User: The target is a DUF6894 domain-containing protein from Alphaproteobacteria, possibly just one domain of it, and the binder is a nanobody. How does the starting design sit?

Target: MPRYYFRLTDGKQVFNNHKGIDLAGPAAAREDAVAFARSLAQGAVMPGFNWSGWLVSITDEHGRQVDEVPIDAVG

Starting nanobody: QVQLVETGGGLVQAGGSLRLSCAASGSIEDFLAVGWFRQAPGKEREFVATIAGEGDVTYYADSVKGRFTISRDNGKNMVYLQMHSLKPEDTAIYYCAALDPLYGSGRKAKLYWGQGTQVTVSS

Predicted complex (target, then binder):
């Protein structure tokens, strides 16, 4: 299974970690990114934080960008 | 299950400095971000500063830019908030928080919170 990495970015800075997840393909990765973005947008997770302009960015194990999910668009 | 423990709070005169520490029970680089929030009496909890789990990316609330510095030591699983030029308006309980991108059950963001440490800035 391909491995995907989810990053958090405002277009200038990119928040990374070392964790990835094995998923069947780009569509599955987008579904997970939408769920992650939705949980952030609901506000209980990061109180008082303004998510305007923030994205969940998906990259593959080769560092290629696969997709982006705007946090304020899903919630 | 990750635990976060804050230390370093206390009473300080306006213009003074404090350094807060956050000890994590897990590896800091496993989180997308680790940061600090604060809650003053009668107010909602507000964002202060955050640092990425890896690399040197930081983000600050406008009210603390130039006065506060967030840093980490991943070998010790520690995150620090160095506070300078403290004002009475900085009086609050300061909470360490860590954002886990690995969704737990249900593939949701998980934010772990510490118990908080009190910072009181007297005029």

Expert: Every structure and binding effect discussed here is predicted by computation, not measured. Numbering runs sequentially along each chain, not by an antibody scheme.

The nanobody's CDR1 and CDR2 lie along the target loop from Gln13 to Lys19, with several side chains gathered around its Phe15. CDR3 reaches the target helix bearing Asp32, Phe36, Ser39 and Leu40. The binder's framework aromatics Phe37, Phe47 and Trp113 cover the target's Met46, Pro47 and Phe49.

User: What does changing the binder's glutamate 29 to serine do, in CDR1?

Expert: Little change in binding is expected. Glu29 rests against the target's His18, while the shorter serine only grazes its Asn17 and Lys19. The histidine contact appears dispensable.

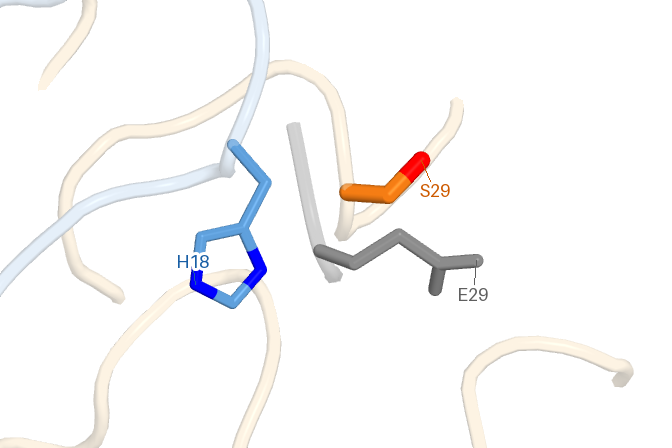
Glutamate 29 to serine beside target His18, with the old side chain gray, the new one orange and target residues blue. Throughout, dashed lines are the polar contacts of just the one model drawn; the text counts only contacts that most of the models share.

User: And proline 101 to glutamate, in CDR3?

Expert: This is predicted to make no real difference. Pro101 lies against the target's Phe36, whereas glutamate merely brushes its Asn17. The binder's Asp30 also loses a backbone hydrogen bond to that asparagine. The contacts don't explain why these losses are tolerated.

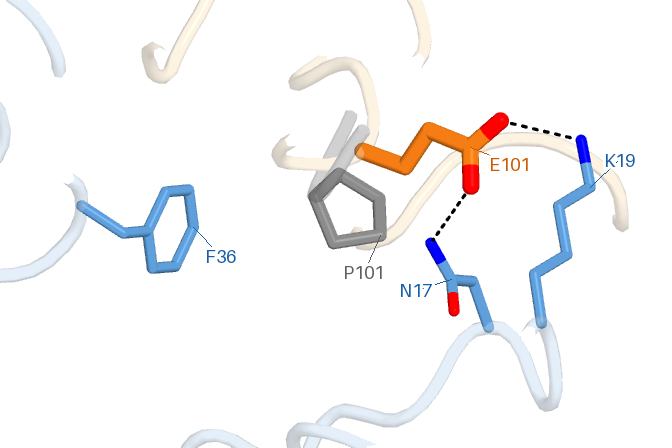
Proline 101 to glutamate, with target Asn17, Lys19 and Phe36.

User: What about alanine 109 to isoleucine, further along CDR3?

Expert: The expected effect is neutral. Alanine touches the target's Phe36, Leu40 and Val45 and makes a backbone hydrogen bond to its Ser39. Bulkier isoleucine packs against Phe36, Ser39 and Val45, without that bond. Other contacts shift too, so gains and losses may cancel.

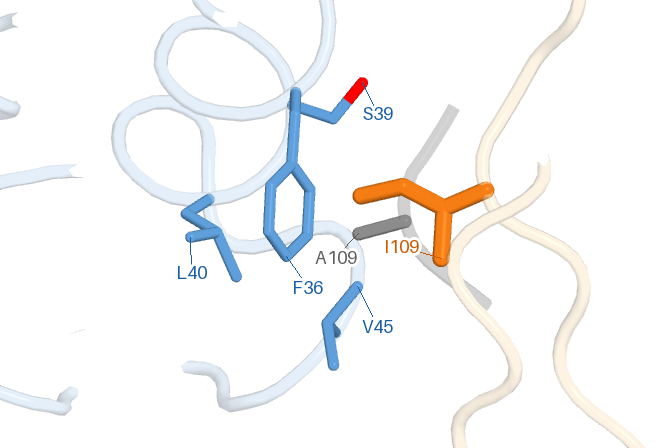
Alanine 109 to isoleucine, with target Phe36, Ser39, Leu40 and Val45.

User: In CDR2, how does glutamate 54 to aspartate fare?

Expert: Predicted binding stays about level. Both acids sit against the target's Asn17 and His18, but the shorter aspartate lacks the hydrogen bond to His18. That bond seems to contribute little here.

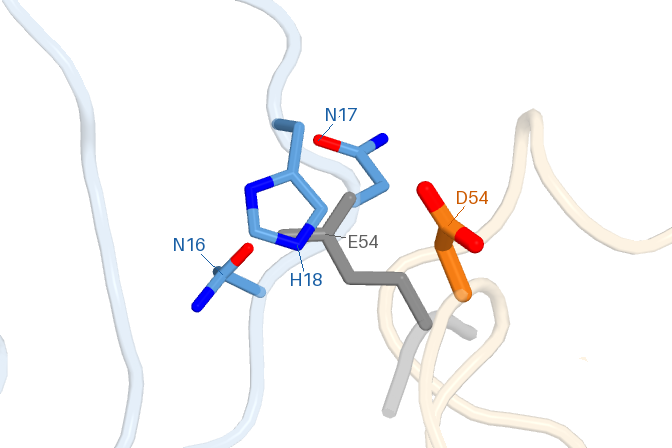
Glutamate 54 to aspartate, with target Asn16, Asn17 and His18.

User: And aspartate 30 to glutamate, in CDR1?

Expert: It is expected neither to help nor to hurt. Packing against the target's Lys19 disappears, but the hydrogen bond to its Asn17 survives. That bond uses the binder's backbone, which probably makes side-chain length unimportant.

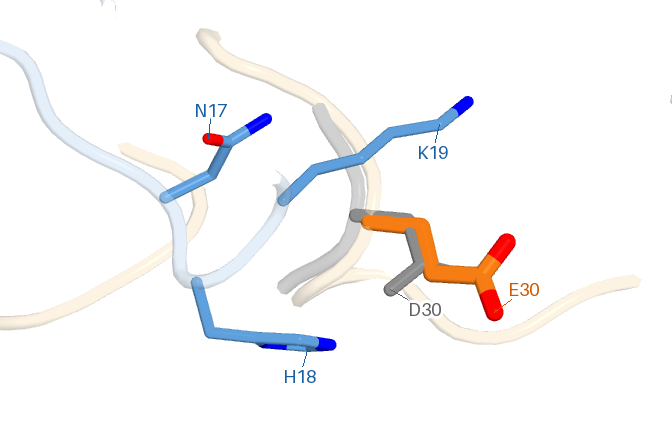
Aspartate 30 to glutamate, with target Asn17, His18 and Lys19.

User: What happens with alanine 52 to glycine, in CDR2?

Expert: No appreciable change is predicted. Alanine's methyl group leans on the target's Phe15, which glycine scarcely reaches, and the binder's Ala33 also leaves that ring. A new salt bridge from binder Asp30 to target Lys19 may compensate.

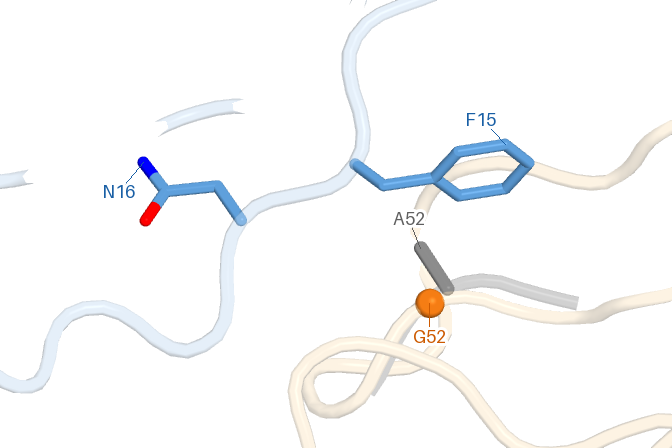
Alanine 52 to glycine, with target Phe15 and Asn16.

User: How about leucine 32 to aspartate, in CDR1?

Expert: That is expected to hurt. Leucine nestles among the target's Leu8, Asn16, Asn17 and Phe36. With aspartate, no reliable binding arrangement emerges, so its contacts are unknown. A charge in this partly hydrophobic site is plausibly costly. The starting design remains the parent sequence.

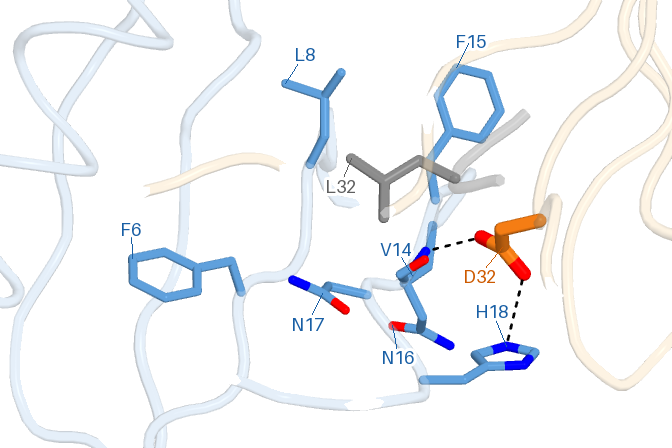
Leucine 32 to aspartate, with target Phe6, Leu8 and Val14 through His18.

User: What does tyrosine 103 to aspartate do, in CDR3?

Expert: Binding is expected to stay much the same. Tyrosine only skims the target's Asp32, and aspartate finds no lasting partner, so there appears to be little to lose in this pose. The binder's Arg107 gains a salt bridge to the target's Glu31.

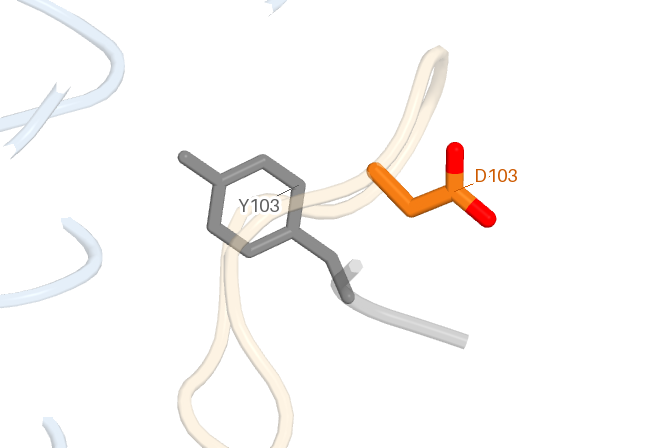
Tyrosine 103 to aspartate, with the old binder laid onto the new pose and no target residue close enough to draw.

User: And proline 101 to leucine?

Expert: This substitution is expected to help greatly, and it enters the parent sequence. Like proline, leucine packs against the target's Phe36. The binder's Arg107 now meets that ring as Leu32 and Ala109 leave it, and its Glu29 gains a backbone hydrogen bond to target His18. Leucine's longer hydrophobic side chain may cover the ring better, and removing proline may let CDR3 resettle, though the contacts alone don't account for so large a gain.

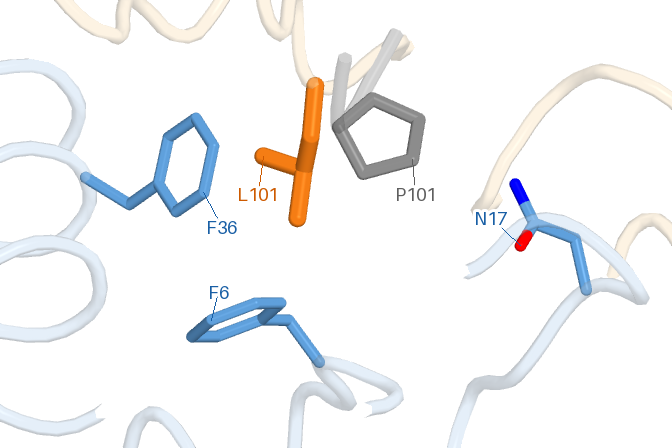
Proline 101 to leucine, with target Phe6, Asn17 and Phe36.

User: With Leu101 in place, what about valine 57 to serine, in CDR2?

Expert: It is expected to help, so Ser57 is carried forward too. Serine keeps valine's packing against the target's Gln13 and Phe15, and adds hydrogen bonds to Gln13 and the backbone of Val14. The binder's Glu54 and Thr58 regain hydrogen bonds to target His18 and Gln13, respectively, while Glu29 loses its own. A small hydroxyl seems to suit this loop by engaging polar groups that valine's side chain cannot.

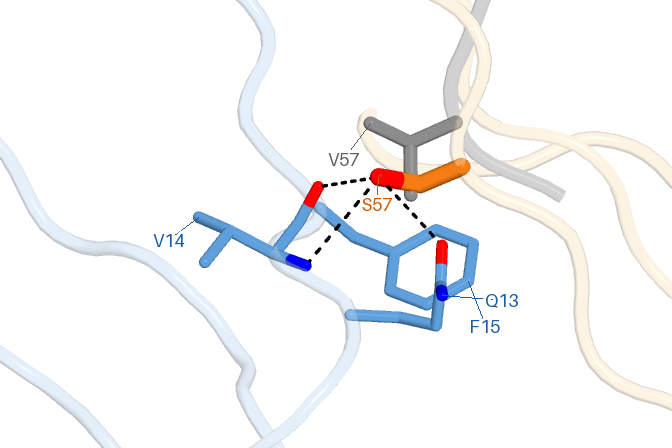
Valine 57 to serine, with target Gln13, Val14 and Phe15.

User: On that parent sequence, how does glutamate 54 to serine do?

Expert: The prediction is essentially unchanged, so glutamate stays. Both side chains hydrogen-bond to the target's His18, suggesting that a negative charge is unnecessary here.

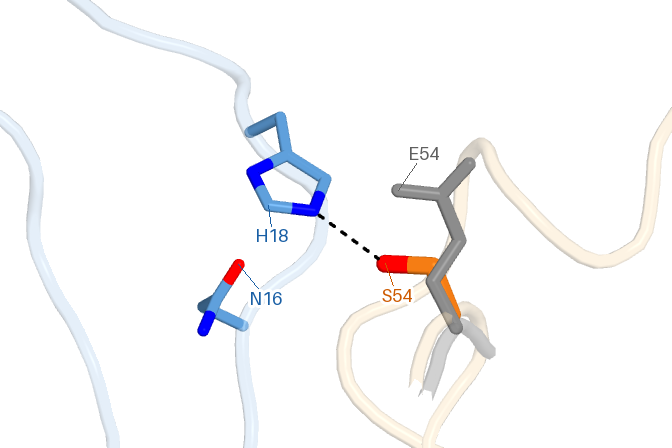
Glutamate 54 to serine, with target Asn16 and His18.

User: What comes of leucine 32 to phenylalanine?

Expert: The ring is expected to hurt. Leucine now contacts the target's Leu8, Phe15 and Asn16. Phenylalanine keeps Leu8 and Asn16 and reaches Phe6 and Asn17, but loses Phe15. Taken with the aspartate trial, this suggests the site favors leucine's size and shape as well as its hydrophobicity.

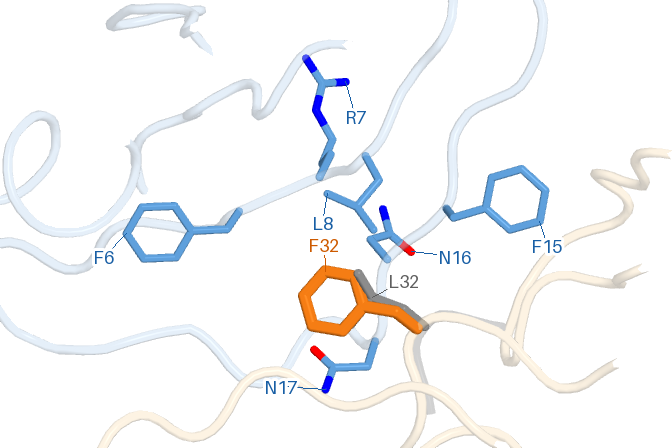
Leucine 32 to phenylalanine, with target Phe6, Arg7, Leu8, Phe15, Asn16 and Asn17.

User: How does glutamate 29 to serine fare on the current parent sequence?

Expert: Again, no meaningful change is expected. Either residue makes only glancing contact with the target's Asn17, consistent with a position at the rim of the interface.

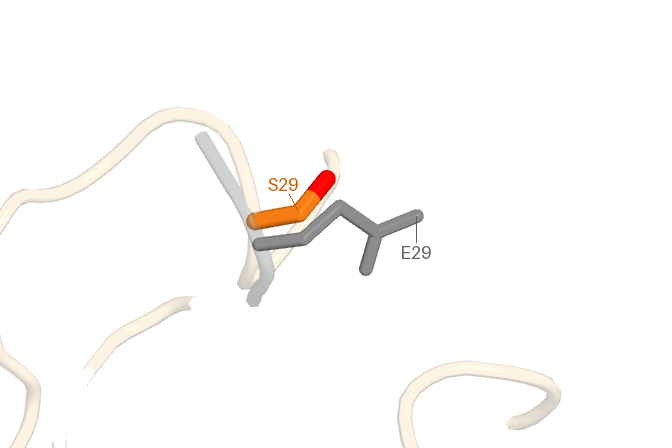
Glutamate 29 to serine, with no target residue close enough to draw.

User: And tyrosine 103 to arginine?

Expert: This one is expected to hurt. In the current parent sequence, tyrosine lies against the target's Phe6, Ile21 and Phe36. Arginine keeps Ile21 and forms a salt bridge with target Asp32, but gives up both rings, apparently a poor exchange. The neutral aspartate trial comes from the starting design, where tyrosine has no such packing to lose.

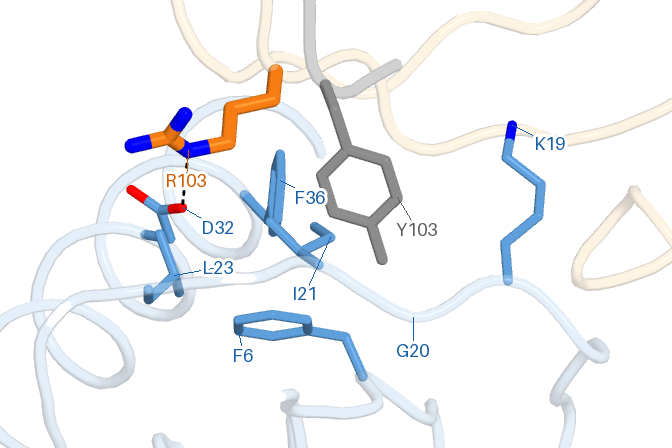
Tyrosine 103 to arginine, with target Phe6, Lys19, Gly20, Ile21, Leu23, Asp32 and Phe36.

User: What is the effect of leucine 101 to serine?

Expert: Serine is expected to hurt binding. Where leucine packs against the target's Phe36, serine only brushes that ring, Asn17 and Lys19. The binder's Tyr103 also leaves Phe36, and target Lys19 loses its salt bridge with binder Asp100 and its hydrogen bond to the Asp30 backbone. Leucine may therefore brace its neighbors.

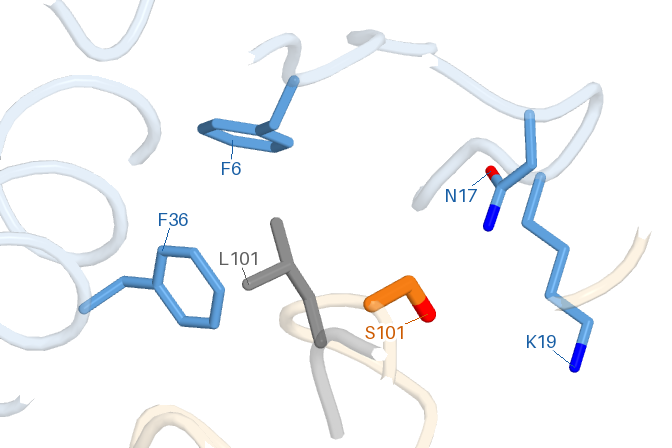
Leucine 101 to serine, with target Phe6, Asn17, Lys19 and Phe36.

User: And leucine 101 to asparagine?

Expert: It is expected to hurt badly. Asparagine still touches the target's Phe36, but the binder's Tyr103 and Arg107 leave the ring while Leu32 and Ala109 return, much as in the starting design. An amide of roughly leucine's size seems a poor stand-in for hydrocarbon, though the contacts don't show why the penalty is larger than serine's.

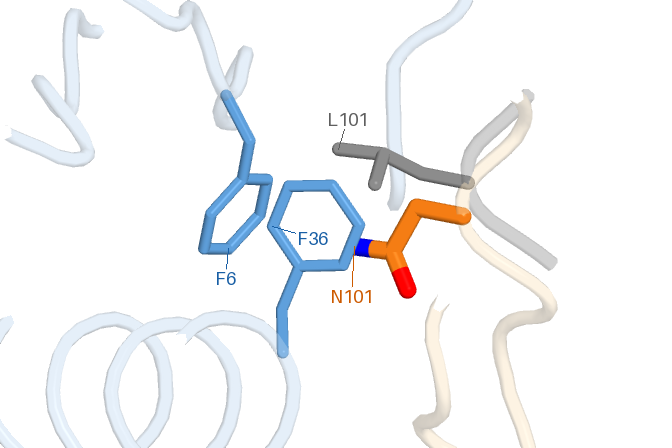
Leucine 101 to asparagine, with target Phe6 and Phe36.

User: What about the neighboring leucine 102 to phenylalanine?

Expert: The substitution is expected to hurt, and leucine stays. Both side chains make only marginal contact with the target's Phe36, so the contacts offer no explanation.

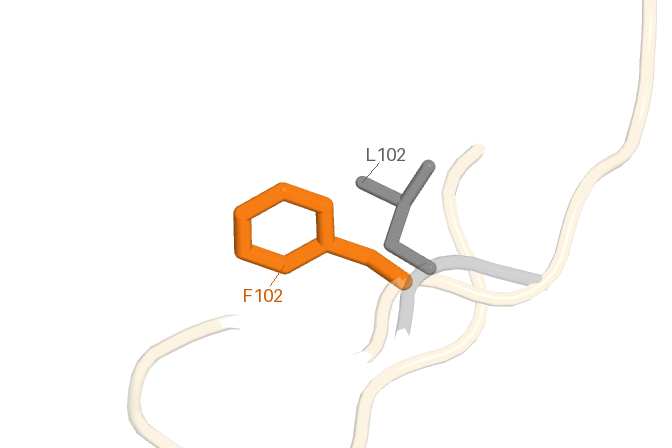
Leucine 102 to phenylalanine, with no target residue close enough to draw.

User: Which design comes out best overall?

Expert: The one combining proline 101 to leucine with valine 57 to serine. It is predicted to bind far better than the starting design, with a confidently modelled interface.

Final nanobody: QVQLVETGGGLVQAGGSLRLSCAASGSIEDFLAVGWFRQAPGKEREFVATIAGEGDSTYYADSVKGRFTISRDNGKNMVYLQMHSLKPEDTAIYYCAALDLLYGSGRKAKLYWGQGTQVTVSS

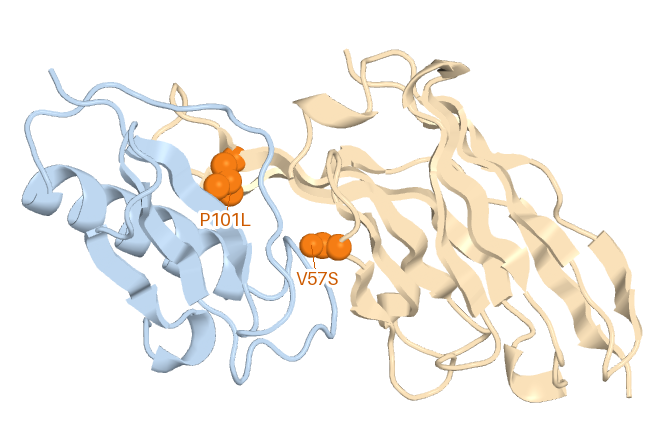
The final complex, with the target pale blue, the binder pale orange and the side chains that differ from the start as orange spheres.

User: So what does this target want from a binder?

Expert: The predictions favor hydrophobic cover around the target's Phe36, with leucine at binder position 101 and a tyrosine at 103 that also reaches target Phe6 and Ile21. They favor leucine at binder position 32, against target Leu8 and Phe15, and a small hydrogen-bonding serine at 57, beside target Gln13 and Val14.

The modelled interface also rests on binder Tyr59 against target Phe15, Phe49 and Trp54, on the framework aromatics over target Met46, Pro47 and Phe49, and on salt bridges from binder Asp100 and Arg107 to target Lys19 and Asp32, respectively. No trial substitutes these residues, so their individual worth is unknown. Binder positions 29, 30, 52, 54 and 109 tolerate the substitutions tried, without predicted gain.

On the binder, the predictions argue against replacing Leu101 with a polar residue, putting aspartate or phenylalanine at 32, enlarging Leu102 to phenylalanine, or trading the aromatic packing of Tyr103 for a salt bridge.